Engineer: How does a nanobody grip a helical surface where hydrophobic side chains lie among acids and bases? It has to cover the greasy parts without burying a charge that has no partner. The target is an IDEAL domain-containing protein from Cohnella.

Target sequence: MNRYEKRIDGLRAVEVLCYSVCLHLLIEEQRANLAAKAALIDLYADERFWELEGRDRECRVRQLAVSRSIQAMQNR

Starting nanobody: QVQLVETGGGLVQPGGSLRLSCTASGFSFSFFDMNWVRQAPGKGLEWLSSIGVLLGFITYADSVKGRFTISRDNAKNTLYLQMNSLQPDDTAVYFCARGPGVATIGGFDYWGQGTQVTVSS

Predicted starting complex, target first:
């Protein structure tokens, strides 16, 4: 598996967590999907995320999901 | 060898529905964005919809939003387009096309041969 495919698999492992955080904050599924998409793109580009494991990696996912959800609330 | 094969086109009356399929082979389908594009007679290409590799990465052109639904089944290497409320100006050849992927910029690198959709009384 090349680097791109490994990273997509890594994001697949956290996409439900990411979406769940966004849905909890935004309530509406359409808005949560948009925020989660933005957060997953941020995570792909975040070299710190790829150096983390376990709980620390999950914490980073929550941070970026929360950040994008707050941005979505401000653009209501 | 990358191959994309569209099926499901045909003749349908106005207001009707069709479901198009695009079967992919020769690449790791689940790792690529997939797209639907159409070309009406004598016109240029019109992008219709994209579906990404991650949950919730779906977009539509305004002209088809609410009437068309893109989906994929990665286990079957198949891309779908459900088309509802078809009108004569939806008459076109419909192509599936492979996109560049997450965080990659570029055009569509592989295309199917297309399937004809004709909406007529």

Analyst: Every structure and outcome here is computed, and none has been tested at the bench. Numbering runs sequentially along each chain, with no antibody scheme. Each step is made on, and compared with, the best design so far, called the template.

Engineer: Take S30E in CDR1. The serine's backbone hydrogen-bonds to target R12.

Analyst: Predicted binding is about the same, so the template stays. The glutamate keeps that bond and adds a salt bridge to target R12, but it also lies near target D9. Attraction and repulsion may cancel.

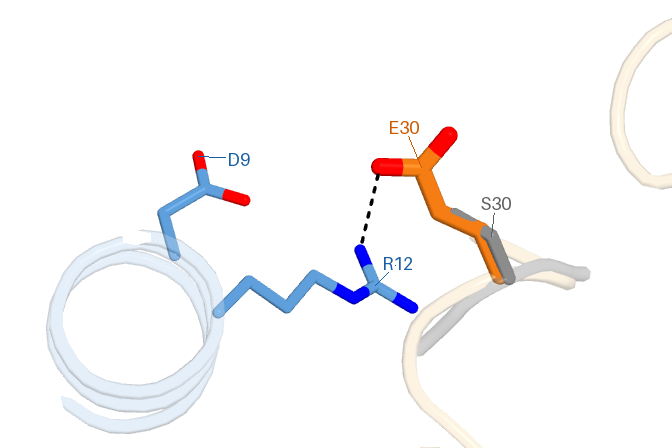
S30E beside target D9 and R12, with the old side chain gray, the new one orange and target residues blue. Here and below, any dashes link polar atoms that lie close in one sampled model; some don't hold up in repeat predictions, and the text doesn't count them.

Engineer: What about F31R? That phenylalanine rests against target E5, I8 and D9, with a backbone hydrogen bond to target Y4.

Analyst: The predicted effect is roughly neutral, and F31 stays. Arginine keeps the same partners, now pairing its charge with target D9. Elsewhere, binder F32 meets target Y4, while binder V102 loses its bond to that tyrosine and reaches target I41. The gains and losses seem to balance.

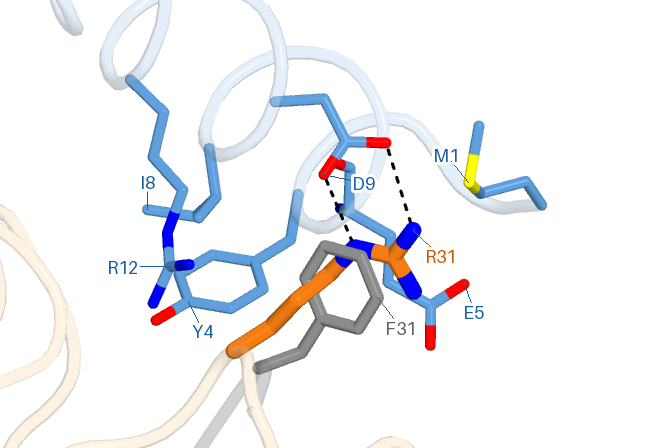
F31R with target Y4, E5, I8 and D9.

Engineer: And S30P/G56P? Binder S30 has its backbone bond to target R12, and G56 in CDR2 only grazes target N33.

Analyst: The pair underperforms in silico and is dropped. No reliable binding arrangement emerges. Proline restricts the backbone and could distort either loop, but neither substitution can be blamed separately.

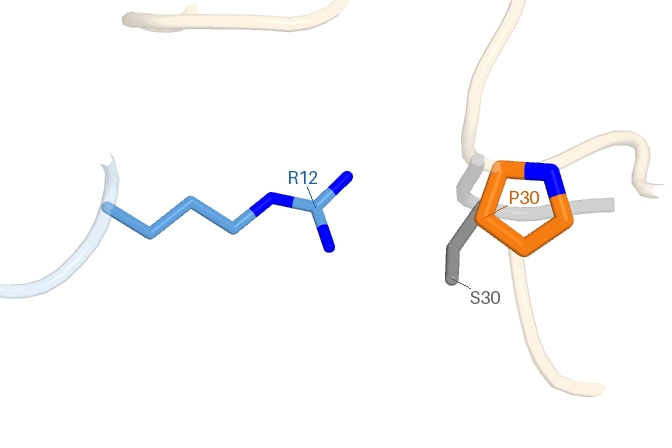
S30P with target R12.

Engineer: How does F31M fare, replacing the ring that lies on target E5, I8 and D9?

Analyst: It is expected to be a weaker binder, and its placement on the target is uncertain. Flexible methionine may give up the ring's shape without offering the compensating salt bridge that arginine makes.

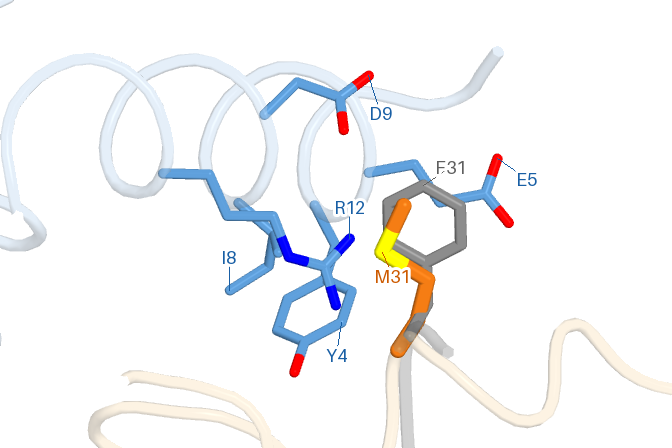
F31M with target Y4, E5, I8, D9 and R12.

Engineer: In CDR3, V102 touches target I8 and Y44, and its backbone bonds to target Y4. What does V102D do?

Analyst: Predicted binding is much stronger, and this becomes the template. The aspartate itself only brushes target Y4 and Y44, so its own contacts don't explain the gain. Elsewhere, binder F32, L55 and T104 pick up contacts with target Y4, K37 and Y44, respectively. Perhaps removing the valine lets the whole nanobody settle differently.

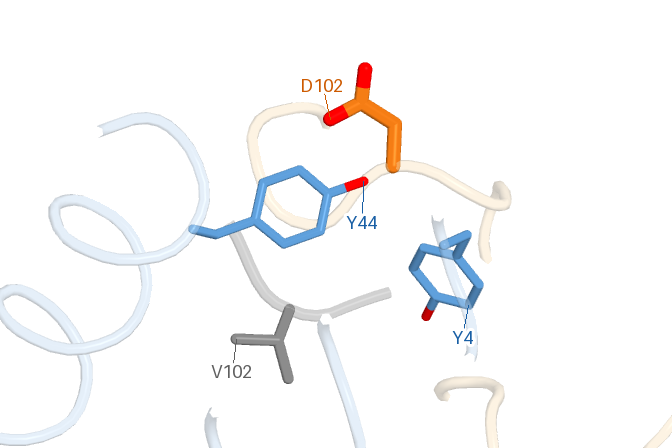
V102D with target Y4 and Y44, the old binder overlaid on the new pose.

Engineer: Then D102M, where the aspartate only skims target Y4 and Y44?

Analyst: That is computed to be unfavorable, so D102 stays. Methionine reaches target I8, L11, L40, I41 and Y44 and restores the backbone bond to target Y4. However, binder F32, L55 and F57 lose their respective contacts with target Y4, K37 and N33. Like valine, it may secure a local fit at the other loops' expense.

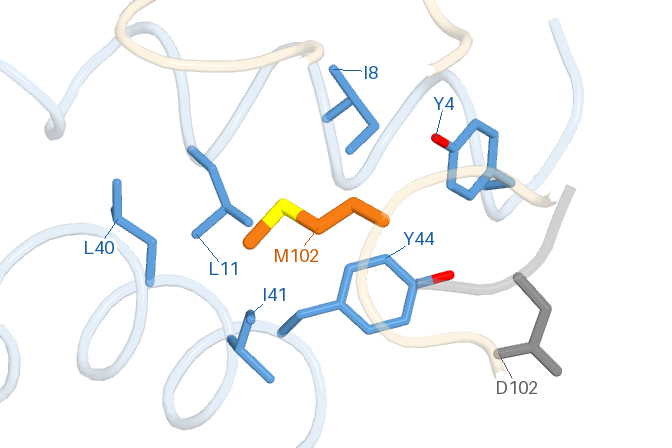
D102M with target Y4, I8, L11, L40, I41 and Y44, the old binder overlaid on the new pose.

Engineer: Next door, binder G101 hardly reaches target Y4 and Y44. What happens with G101L?

Analyst: It outperforms the template in silico and is carried forward. Leucine sits against target I8 and Y44. Binder D33 gains a salt bridge to target K37 and binder D102 meets target I41, although binder A103 and T104 leave target Y44. The leucine probably fills hydrophobic space in a way that also lets the charges pair.

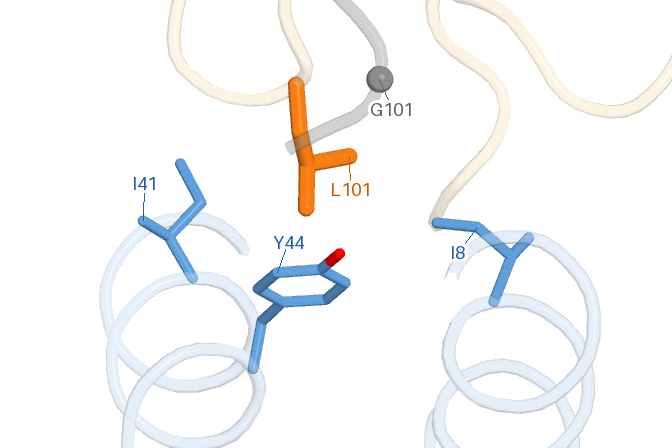
G101L with target I8, I41 and Y44, the old binder overlaid on the new pose.

Engineer: What if L101Y replaces that leucine on target I8 and Y44?

Analyst: The predicted effect is negative, and leucine stays. Tyrosine keeps both contacts, adds target Y4 and I41, and makes a backbone bond to Y4. But the bridge from binder D33 to target K37 disappears, suggesting that the larger ring disturbs the surrounding fit.

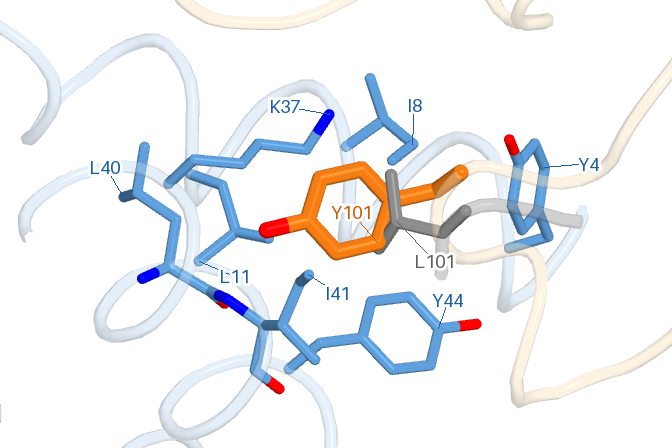
L101Y with target Y4, I8, K37, I41 and Y44.

Engineer: Back in CDR1, S28 hydrogen-bonds to target E5. How about S28Y?

Analyst: It is expected to be a much weaker binder, with no dependable pose to inspect. A bulky ring probably cannot place its hydroxyl where serine does, and it may crowd the loop.

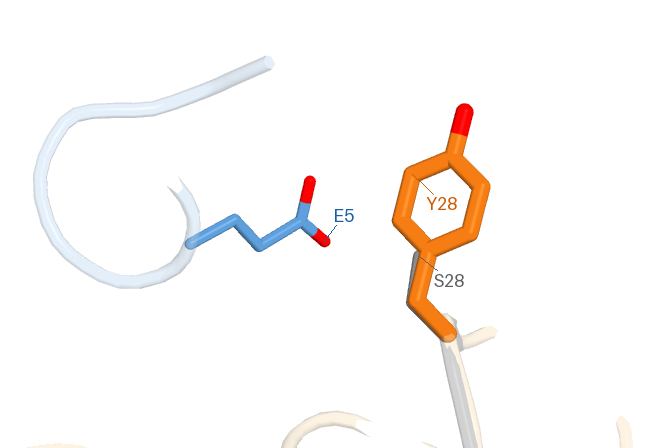
S28Y with target E5, the variant overlaid on the earlier design's pose.

Engineer: And D33Y, at the binder aspartate that pairs with target K37?

Analyst: That is computed to be strongly unfavorable. The complex is too uncertain to read contacts from, but tyrosine has no negative charge to offer the lysine. Both the lost pairing and the added bulk could matter.

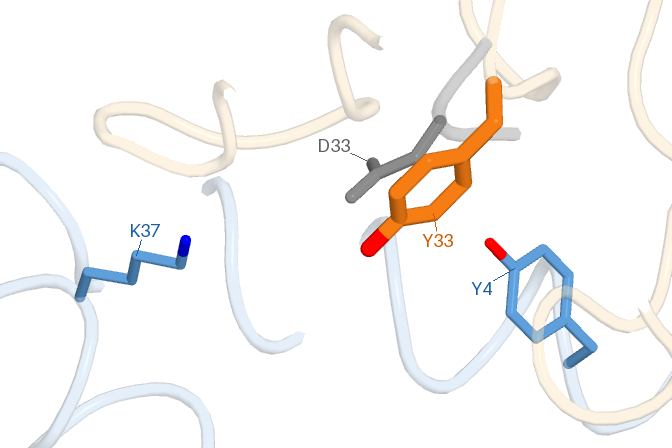
D33Y with target Y4 and K37.

Engineer: In CDR2, V53 leans on target I8. What comes of V53L?

Analyst: Predicted binding is much weaker, and the template again stays. There is no trustworthy pose. Since both residues are hydrophobic, shape is the likelier cause: leucine is longer and branches farther from the backbone, which may not suit a tight space.

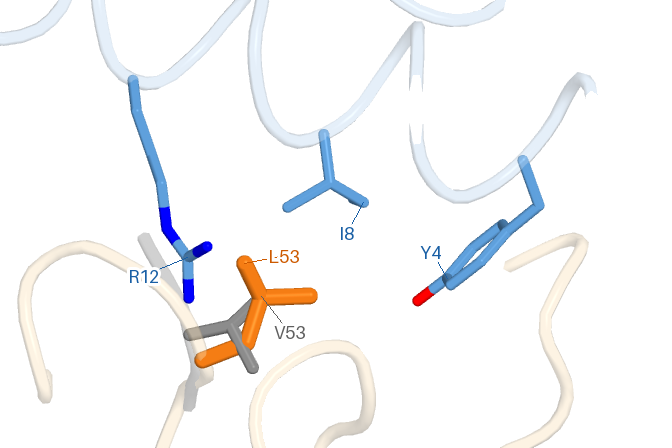
V53L with target Y4, I8 and R12, the variant overlaid on the earlier design's pose.

Engineer: Consider F31Y/F32Y. In this template, F31 touches target M1, E5, I8 and D9 and has its backbone bond to target Y4. Binder F32 lies against that same Y4.

Analyst: The predicted effect is positive, and both substitutions enter the template. Binder Y31 leaves target M1, keeps the rest and adds a hydrogen bond to target D9. Binder Y32 contacts target Y4 and E5 and hydrogen-bonds to target N2 and E5, while binder S28 gives up its bond to E5. The hydroxyls plausibly satisfy polar neighbors while the rings preserve the packing, though neither tyrosine can take the credit alone.

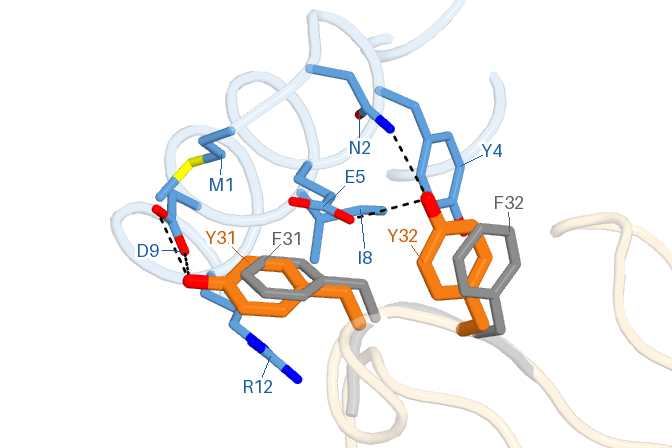
F31Y/F32Y with target M1, N2, Y4, E5, I8 and D9.

Engineer: What about Y32K/F57W? Binder Y32 engages target N2, Y4 and E5, while F57 in CDR2 covers target N33, L34 and K37.

Analyst: The pair underperforms in silico and is set aside. Lysine finds no lasting partner, tryptophan lies on target K37 and I41, and the nanobody shifts. Binder L54 gains target R12, but binder D33 loses its salt bridge and binder L55 leaves target A36 and K37. Either substitution could drive that rearrangement.

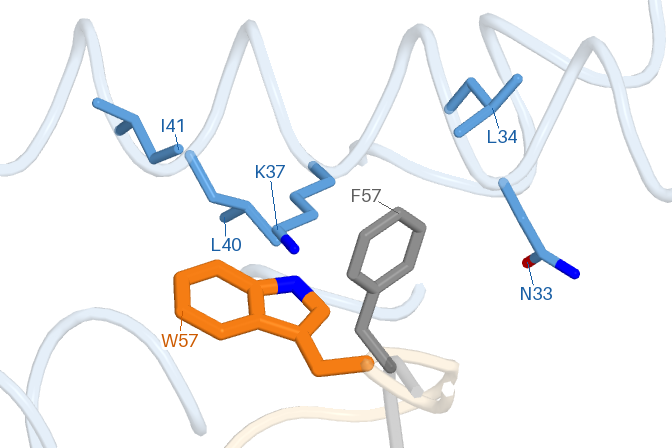
F57W with target N33, L34, K37, L40 and I41.

Engineer: With both tyrosines present, what does L101G do? The leucine still rests on target I8 and Y44.

Analyst: Predicted binding is weaker, so leucine remains. Glycine makes no persistent contact. Binder L54 picks up target R12 and E15, but binder D33 loses target K37 and binder D102 loses target I41. Those two contacts come and go with the leucine, which suggests that it positions its neighbors.

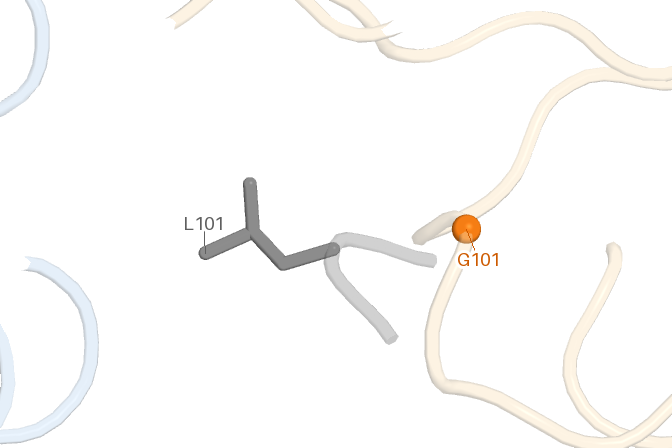
L101G, the old binder overlaid on the new pose, with no target residue near enough to draw.

Engineer: And Y31W? The tyrosine lies along target E5, I8 and D9, bonding to D9 and, through its backbone, to target Y4.

Analyst: The predicted effect is strongly negative. Tryptophan keeps the packing and the backbone bond and extends to target M1 and R12, but it loses the hydrogen bond to target D9. Phenylalanine lacks that bond too, so the larger ring's fit may be part of the cost.

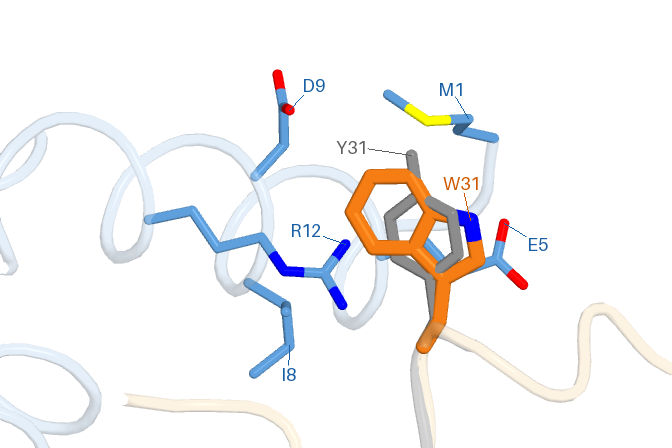
Y31W with target M1, E5, I8, D9 and R12.

Engineer: How does Y32V compare? That tyrosine bonds to target N2 and E5 and rests against target Y4 and E5.

Analyst: It is expected to be a much weaker binder, so tyrosine stays. Valine scarcely reaches target Y4, and binder S28 regains its bond to target E5. The short side chain apparently replaces neither the ring's packing nor the hydroxyl's bonds.

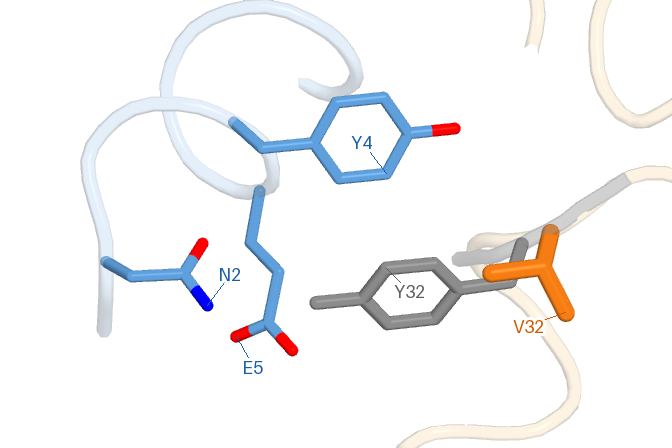
Y32V with target N2, Y4 and E5.

Engineer: Which design ranks highest overall?

Analyst: The one carrying F31Y/F32Y/G101L/V102D. Its predicted binding is much stronger than the starting nanobody's, and its interface is modelled with confidence.

Its sequence: QVQLVETGGGLVQPGGSLRLSCTASGFSFSYYDMNWVRQAPGKGLEWLSSIGVLLGFITYADSVKGRFTISRDNAKNTLYLQMNSLQPDDTAVYFCARGPLDATIGGFDYWGQGTQVTVSS

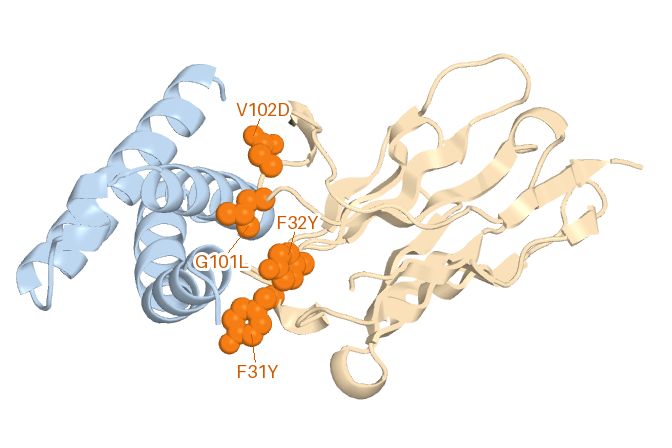
The whole final complex, with the target pale blue, the binder pale orange and side chains that differ from the start as orange spheres.

Engineer: So what does this target want from a binder?

Analyst: The predictions favor well-fitted hydrophobic contacts with polar partners around them. In CDR1, that means tyrosines at 31 and 32, packing along the target's first helix and bonding to its N2, E5 and D9, plus aspartate at 33 for target K37. In CDR2, compact V53 suits target I8. Binder L54, L55 and F57 cover the surface around target L11, L34, K37 and L40, though none is varied alone. The backbones of binder S30 and L55 bond to target R12 and E15. In CDR3, the predictions favor leucine at 101 against target I8 and Y44, and aspartate over valine or methionine at 102.

They argue against extra bulk at binder positions 28 and 53, methionine or tryptophan at 31, valine at 32, tyrosine at 33, glycine or tyrosine at 101, and paired prolines at 30 and 56. A side chain that touches more of this target can still weaken predicted binding, so each substitution should be judged by what the rest of the interface keeps.